Designing a nanobody against an Acidiplasma DUF2175 protein

How can one binder suit a surface where oily side chains lie among charged groups and exposed backbone? This site on the DUF2175 domain-containing protein from Acidiplasma poses that problem: covering nonpolar atoms is generally favorable, but covering polar ones is costly unless they find new partners. All structures and binding effects described here are predicted by computation, and none is measured in a laboratory.

Target sequence: MEYNCYLCNKTIKTGEKFTFTKEGSVHLDCFISNKRKSLDEGRLEYLRTLSLILDYELTYLIQLLSLRTDDKESQELVRKRITAIEKESGETTNLIYNL

Starting nanobody: QVQLVESGGGVVQPGRSLRLSCAASGFTIGDFVTGWYRQAPGKQRELVAYIVAFSSSTRYADSVKGRFTISRDNSKNTMYLQMNSLKPEDTAVYYCARPRDGYPDGNYWGQGTQVTVSS

In silico complex, binder last:
Amino acid sequence: MEYNCYLCNKTIKTGEKFTFTKEGSVHLDCFISNKRKSLDEGRLEYLRTLSLILDYELTYLIQLLSLRTDDKESQELVRKRITAIEKESGETTNLIYNL
Amino acid sequence: QVQLVESGGGVVQPGRSLRLSCAASGFTIGDFVTGWYRQAPGKQRELVAYIVAFSSSTRYADSVKGRFTISRDNSKNTMYLQMNSLKPEDTAVYYCARPRDGYPDGNYWGQGTQVTVSS
Repeated sequence: MEYNCYLCNKTIKTGEKFTFTKEGSVHLDCFISNKRKSLDEGRLEYLRTLSLILDYELTYLIQLLSLRTDDKESQELVRKRITAIEKESGETTNLIYNL
Repeated sequence: QVQLVESGGGVVQPGRSLRLSCAASGFTIGDFVTGWYRQAPGKQRELVAYIVAFSSSTRYADSVKGRFTISRDNSKNTMYLQMNSLKPEDTAVYYCARPRDGYPDGNYWGQGTQVTVSS
């Protein structure tokens, strides 16, 4: 399944940090750079903080998605952690989008 | 744990409508991007539509824009696909999904519901 970044119009490749907004799928760096252009200087520190949090969350998500194990208990733990971090990254995305 | 169950498929004539439902369990449907995918015989599975986490915003494949509408009812933890003006090329197994960031094995899929558009 293939996603394209709605800001740079390039295909999002496996392992790249990206998220979903109402505009479509978007690279992390494209999303943050675009938001920075329209934001009041007084809110730039908040954007910086949210962007770092999202970067960490997506990095962790990518690592979890690449983790391989044959152990069923470990598989279930990994699945639960993926669900939790995907929710957190979705919340962070929404906060950034609505700035 | 995470489950997605589709319903509402069937056989209909061209030009008619169907509404598909996707009941989610094991997660809150509004907290995640969720969507509909379809697979016609001999073809790869393709995106139909998705709805964004924490929002009512939606995105559609070009082939269904203006005819299909995705929606979500958070109180029922259920996602819907309203399919209007159905065409024979819409014939496929329709899957609801919670997609993941580019990993093919990371998606949670329903079992699928058959939609057949024929005279």

Numbering is sequential along each chain and follows no antibody scheme. Target residues are always marked as such, and all others belong to the binder, whose binding loops are CDR1, CDR2 and CDR3. Each trial alters the running best, which at first is the starting nanobody.

Problem 1. What do the CDR3 swaps R100K and G106A do together?

Solution. Predicted affinity falls. R100 lies against target E86 and forms a salt bridge with it, while G106 has no stable contact. The variant cannot be placed reliably on the target. Lysine keeps the positive charge, so arginine's shape may matter, but the loss of a flexible glycine could also be responsible.

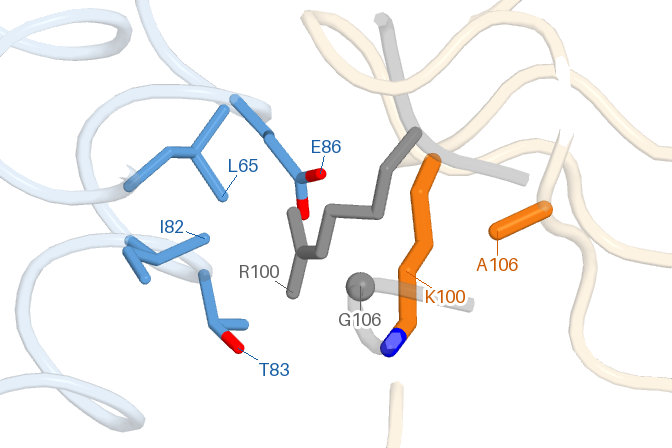
R100K and G106A are shown near target L65, I82, T83 and E86, with old side chains gray, new ones orange and target residues blue. The close-ups each come from a single predicted structure, whose polar contacts are dashed; the text follows the consensus of the predictions, so the two can differ.

Problem 2. How does the design fare with F32K in CDR1 and G102T in CDR3?

Solution. Predicted affinity falls sharply. The F32 ring rests on target T83, E86 and K87, whereas G102 only grazes target F18. No dependable binding arrangement emerges afterward. Lysine may be a poor substitute for a ring on this helix, though the two swaps cannot be separated.

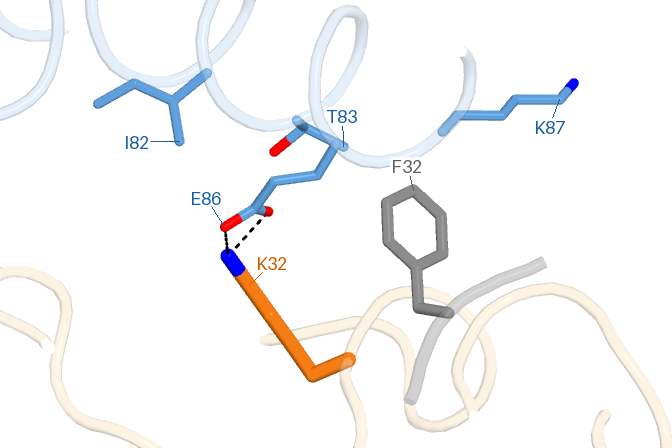
F32K is shown with target I82, T83, E86 and K87.

Problem 3. This trial changes every loop, with V33W, F54H and R100N. What follows?

Solution. There is a large fall in predicted affinity. Beforehand, V33 touches target F20, F54 covers target K87, G90 and E91, and R100 pairs with target E86. The new contacts are uncertain, leaving crowding by tryptophan, a more polar ring and a lost charge all as possible causes.

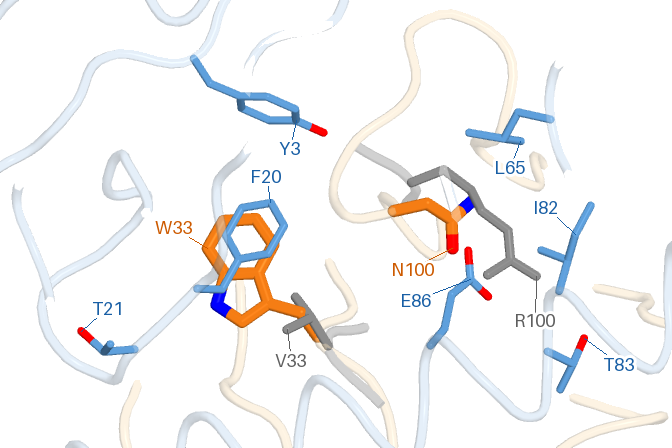
R100N and V33W appear with target residues including F20 and E86.

Problem 4. What happens with Y50K alone, in CDR2?

Solution. Predicted affinity falls. Y50 sits against target F20, and the lysine variant finds no convincing placement. A flexible, charged chain probably suits that aromatic neighbor less well than another ring does.

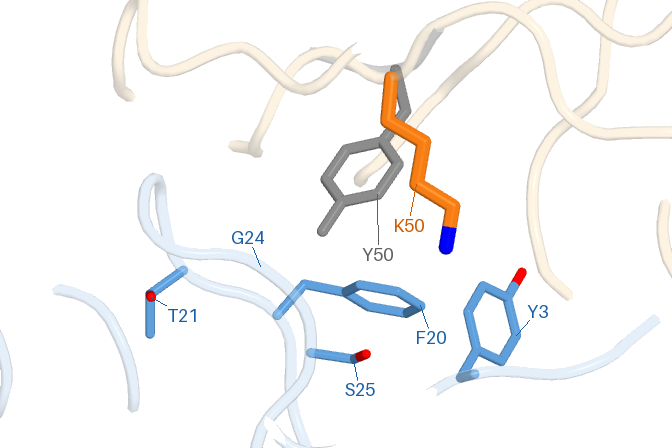
Y50K is overlaid on the earlier design's pose, beside target Y3, F20, T21, G24 and S25.

Problem 5. V52E in CDR2 comes with P99Y and N107L in CDR3. What is the result?

Solution. Predicted affinity falls steeply. V52 contacts target T21 and K22, while P99 and N107 brush target Y3 and M1, respectively. Glutamate might seem a natural partner for the target lysine, but the modelled complex is too uncertain to show a pairing. Burying a charge or removing proline's rigidity could each be costly.

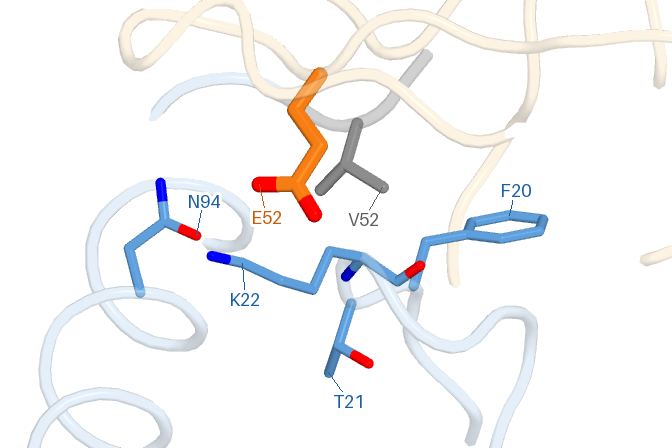
V52E is drawn among target F20, T21, K22 and N94.

Problem 6. What comes of V33I in CDR1 with Y108P in CDR3?

Solution. Predicted affinity rises, and both swaps enter the running best. I33 keeps valine's contact with target F20, while P108 gives up tyrosine's faint contact with target R79 and T83. Hydrogen bonds appear from the P99 backbone to target Y3 and from R100 to the target F18 backbone, although R100 loses its salt bridge. CDR3 may be better seated, but neither swap can take sole credit.

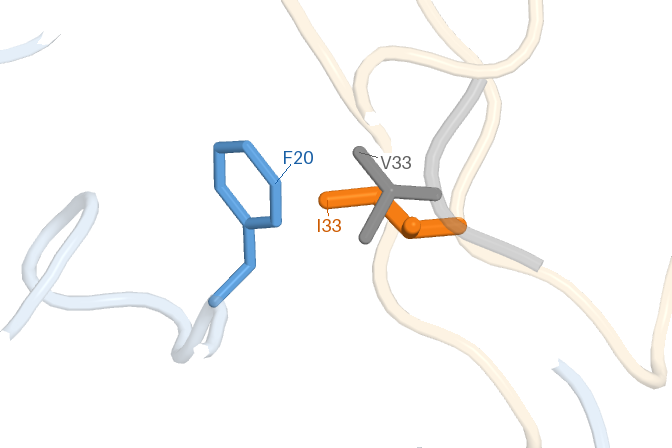
V33I is shown beside target F20.

Problem 7. How does the running best respond to D31P in CDR1 and F54Y in CDR2?

Solution. Its predicted affinity falls a long way. D31 forms a salt bridge with target K87, which proline cannot make, and F54Y adds a hydroxyl to a ring near the same helix. Without a trustworthy placement for the variant, either change remains suspect.

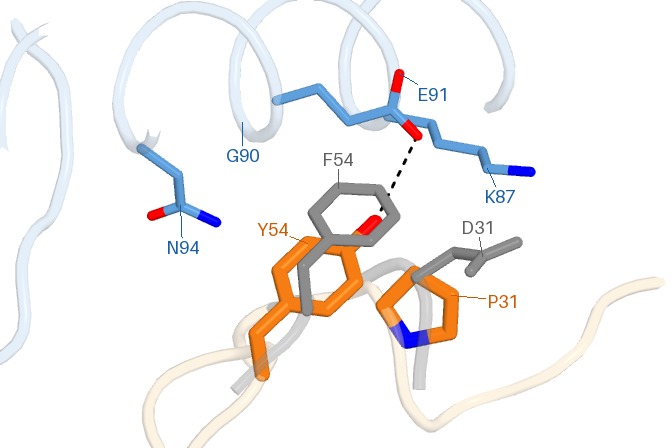
F54Y and D31P appear with target K87, G90, E91 and N94.

Problem 8. What is the combined effect of I33K, S57Q and Y103N, one in each loop?

Solution. Predicted affinity falls sharply. Positions 33 and 57 still touch target F20 and K22, respectively. Y103, however, lies against target Y3, I12 and F18 and hydrogen-bonds to the backbone of target I12 and K13, whereas N103 merely skims target R79. Losing that ring plausibly hurts, as may a charge beside target F20.

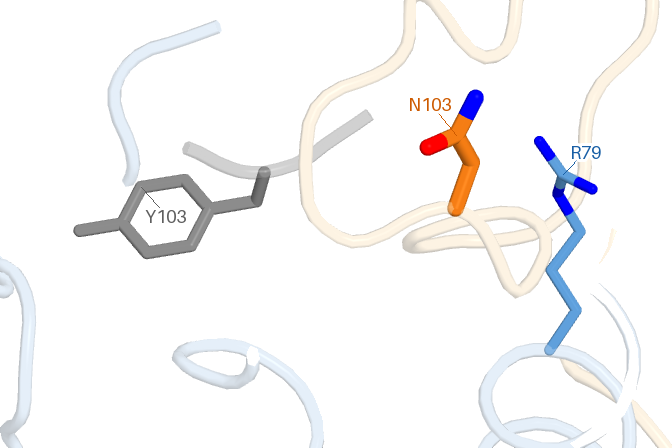
Y103N is shown near target R79, with the old binder overlaid on the new pose.

Problem 9. What does the single CDR3 swap R98T do?

Solution. It brings a large fall in predicted affinity. R98 hydrogen-bonds to target T83 and forms a salt bridge with target E86, which the short, neutral threonine hardly reaches. Y103 gains a hydrogen bond to that glutamate and D105 pairs with target R79, but these apparently cannot replace the arginine.

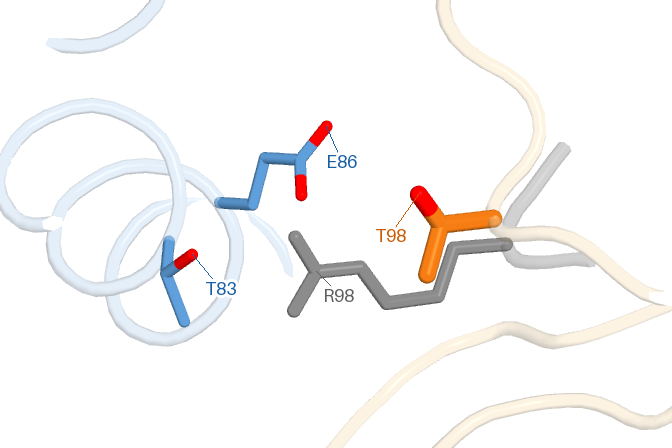
R98T is drawn with target T83 and E86.

Problem 10. How does R100A, also in CDR3, fare by itself?

Solution. Predicted affinity falls steeply. In the running best, R100 hydrogen-bonds to the target F18 backbone and lies along target F18, L61 and E86. The alanine variant has no well-defined docking position. Since R100 lacks its salt bridge at this stage, its reach and hydrogen bonding seem to matter in their own right.

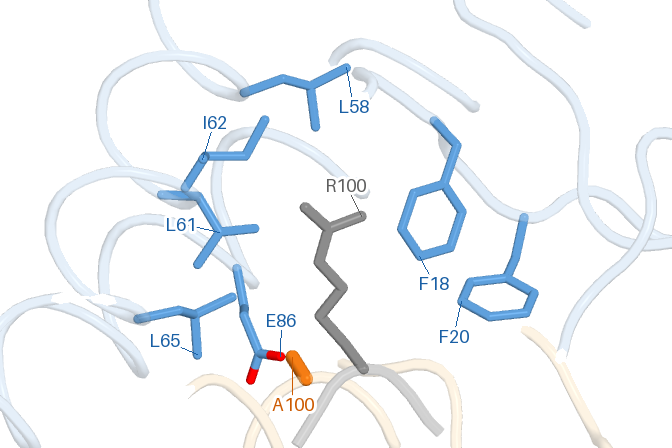
R100A is overlaid on the earlier design's pose, among target residues including F18, L61 and E86.

Problem 11. What happens when CDR1 receives I33T?

Solution. Predicted affinity rises greatly, and T33 joins the running best. Both side chains touch target F20, but the binder shifts. Framework L47 now meets target M1 and Y3, and Y50 leaves target T21 and reaches target M1. The smaller, more polar threonine may permit this seating, though its own contact does not explain the size of the gain.

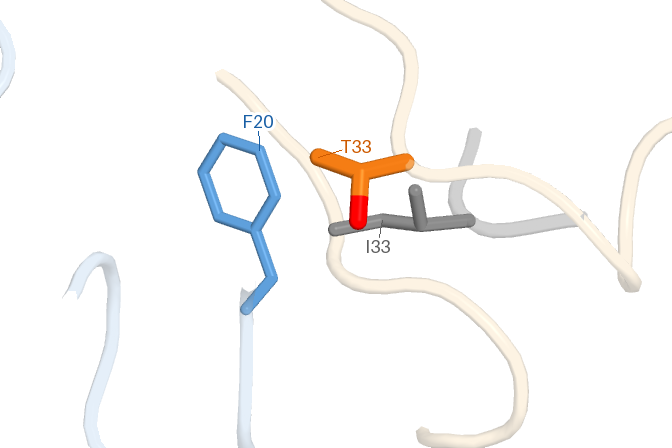
I33T is shown beside target F20.

Problem 12. What is the effect of D101L in CDR3?

Solution. Predicted affinity falls sharply. D101 has no lasting target contact, whereas leucine nestles among target F18, F20, L58 and L61. The binder moves, however, and S57 and R59 lose hydrogen bonds to the target K22 backbone. An attractive oily contact may come at the expense of the wider fit.

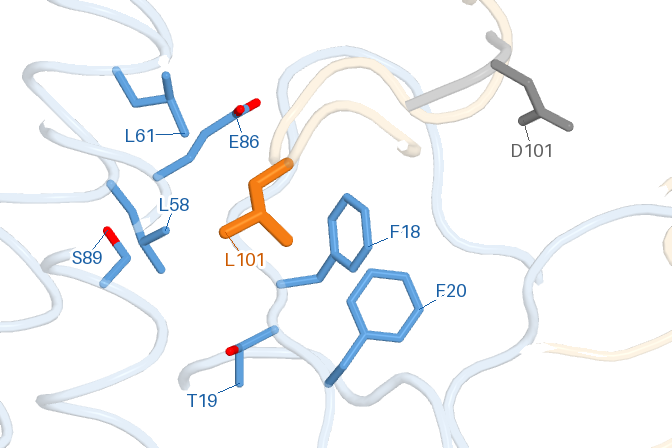
D101L is shown near target F18, F20, L58 and L61, with the old binder overlaid on the new pose.

Problem 13. F32H in CDR1 accompanies P104M and G106N in CDR3. What follows?

Solution. Predicted affinity rises, and all three swaps are carried forward. H32 preserves ring contact with target T83, E86 and K87 and adds a hydrogen bond to the glutamate. Where P104 and G106 have no stable partners, M104 meets target S66 and R68, and N106 touches target I82. N106 also hydrogen-bonds to the target L65 backbone and, through its own backbone, to target R79. Any of these additions could contribute.

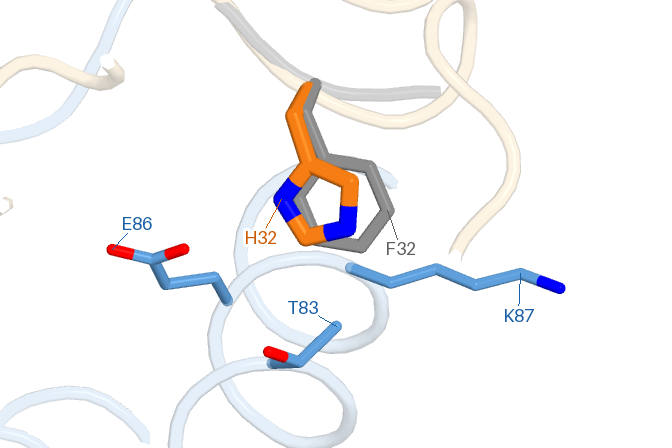
F32H appears with target T83, E86 and K87.

Problem 14. What do R98L, R100I and N107W do together in CDR3?

Solution. Predicted affinity falls a long way. Both salt bridges to target E86 vanish, along with the arginines' hydrogen bonds to target T83 and F18. I100 still touches target F18, L61 and L65, while W107 has less contact with target R79 than N107 does. Nonpolar bulk seems unable to replace this polar network.

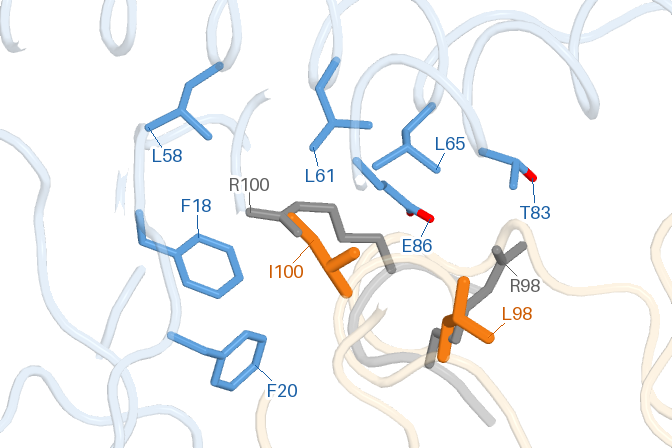
R100I and R98L are drawn with target residues including F18, L61, L65, T83 and E86.

Problem 15. How does S57A in CDR2 fare alongside R98N in CDR3?

Solution. The fall in predicted affinity is large. A57 still touches target K22 but loses serine's hydrogen bond to its backbone. N98 hydrogen-bonds to target E86, yet lacks arginine's salt bridge and its bond to target T83. The R98T trial suggests that losing arginine could suffice, so the cost of S57A is unknown.

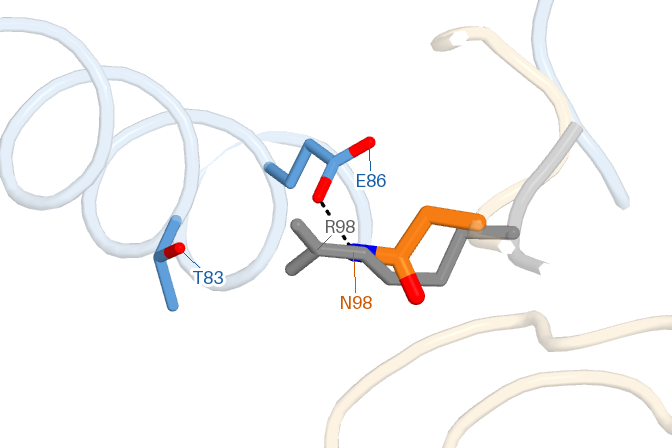
R98N is shown with target T83 and E86.

Problem 16. What comes of the CDR2 pair Y50G and F54Y?

Solution. Predicted affinity falls steeply. Glycine gives up the contacts of Y50 with target M1, Y3 and F20 and its hydrogen bond to the target S25 backbone. Y54 stays on target G90 and E91 but loses target N94, and the binder shifts. The missing ring is a likely cause, although F54Y is never tested alone.

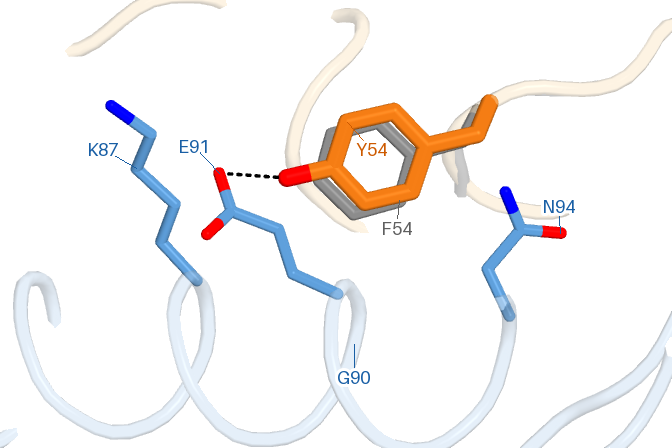
F54Y appears beside target K87, G90, E91 and N94.

Problem 17. What happens with S55Y in CDR2 and P108K in CDR3?

Solution. Predicted affinity holds about steady, so neither swap is kept. Y55 rests on target K22 and N94, where serine only brushes the lysine, and position 108 grazes target R79 either way. V2 gains contacts while Y103, N106 and N107 lose some, so the changes may cancel.

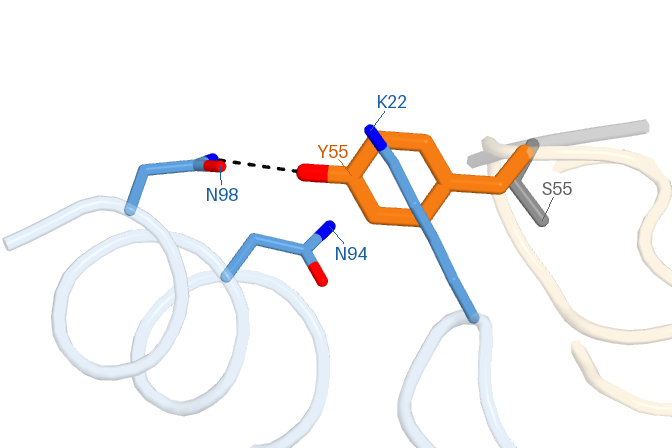
S55Y is drawn with target K22, N94 and N98.

Problem 18. What does R59Q do in CDR2?

Solution. Predicted affinity is essentially unchanged, and the running best stands. R59 hydrogen-bonds to the target E23 backbone, whereas glutamine only skims target M1 and E23. That bond may be dispensable, or a new salt bridge between D105 and target R68 may offset its loss.

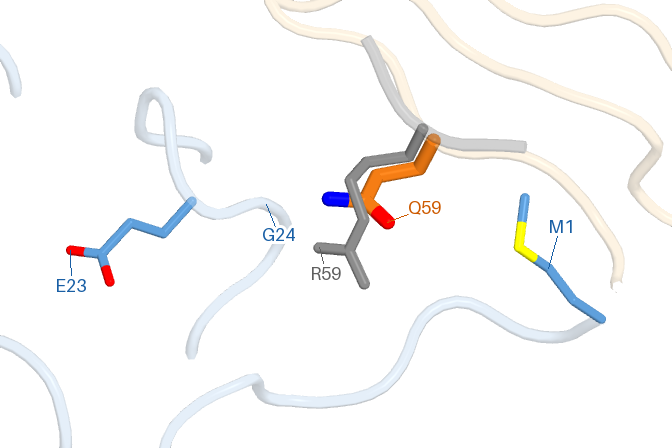
R59Q is shown near target M1, E23 and G24.

The best design overall comes from trial 13. It carries F32H, V33T, P104M, G106N and Y108P, and its predicted affinity is far above that of the start, with a confidently modelled interface.

Final sequence: QVQLVESGGGVVQPGRSLRLSCAASGFTIGDHTTGWYRQAPGKQRELVAYIVAFSSSTRYADSVKGRFTISRDNSKNTMYLQMNSLKPEDTAVYYCARPRDGYMDNNPWGQGTQVTVSS

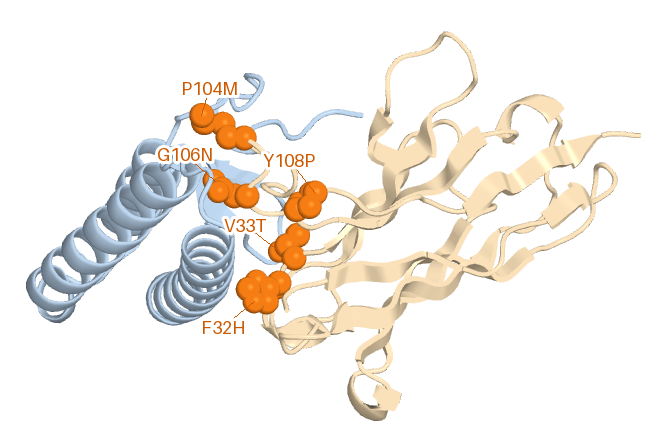
The whole final complex is shown with the target pale blue, the binder pale orange and side chains that differ from the start as orange spheres.

For this target, the predictions favor arginine at binder positions 98 and 100. In the final model both pair with target E86, while R98 also bonds to target T83, and R100 reaches the target F18 backbone and lies against target L61 and L65. Around target F20, they favor an aromatic Y50 and a small T33. Single swaps support each of these four choices.

Evidence from combined swaps is less direct. It favors an acid at 31 opposite target K87, a hydrogen-bonding ring at 32, aromatic F54 and Y103, and a CDR3 that includes M104, N106 and P108. Positions 55 and 59 appear more tolerant.

The predictions argue against shortening the CDR3 arginines, placing lysine beside target F20, or trading D101 for leucine. New contacts are expected to help only when the rest of the interface remains well seated.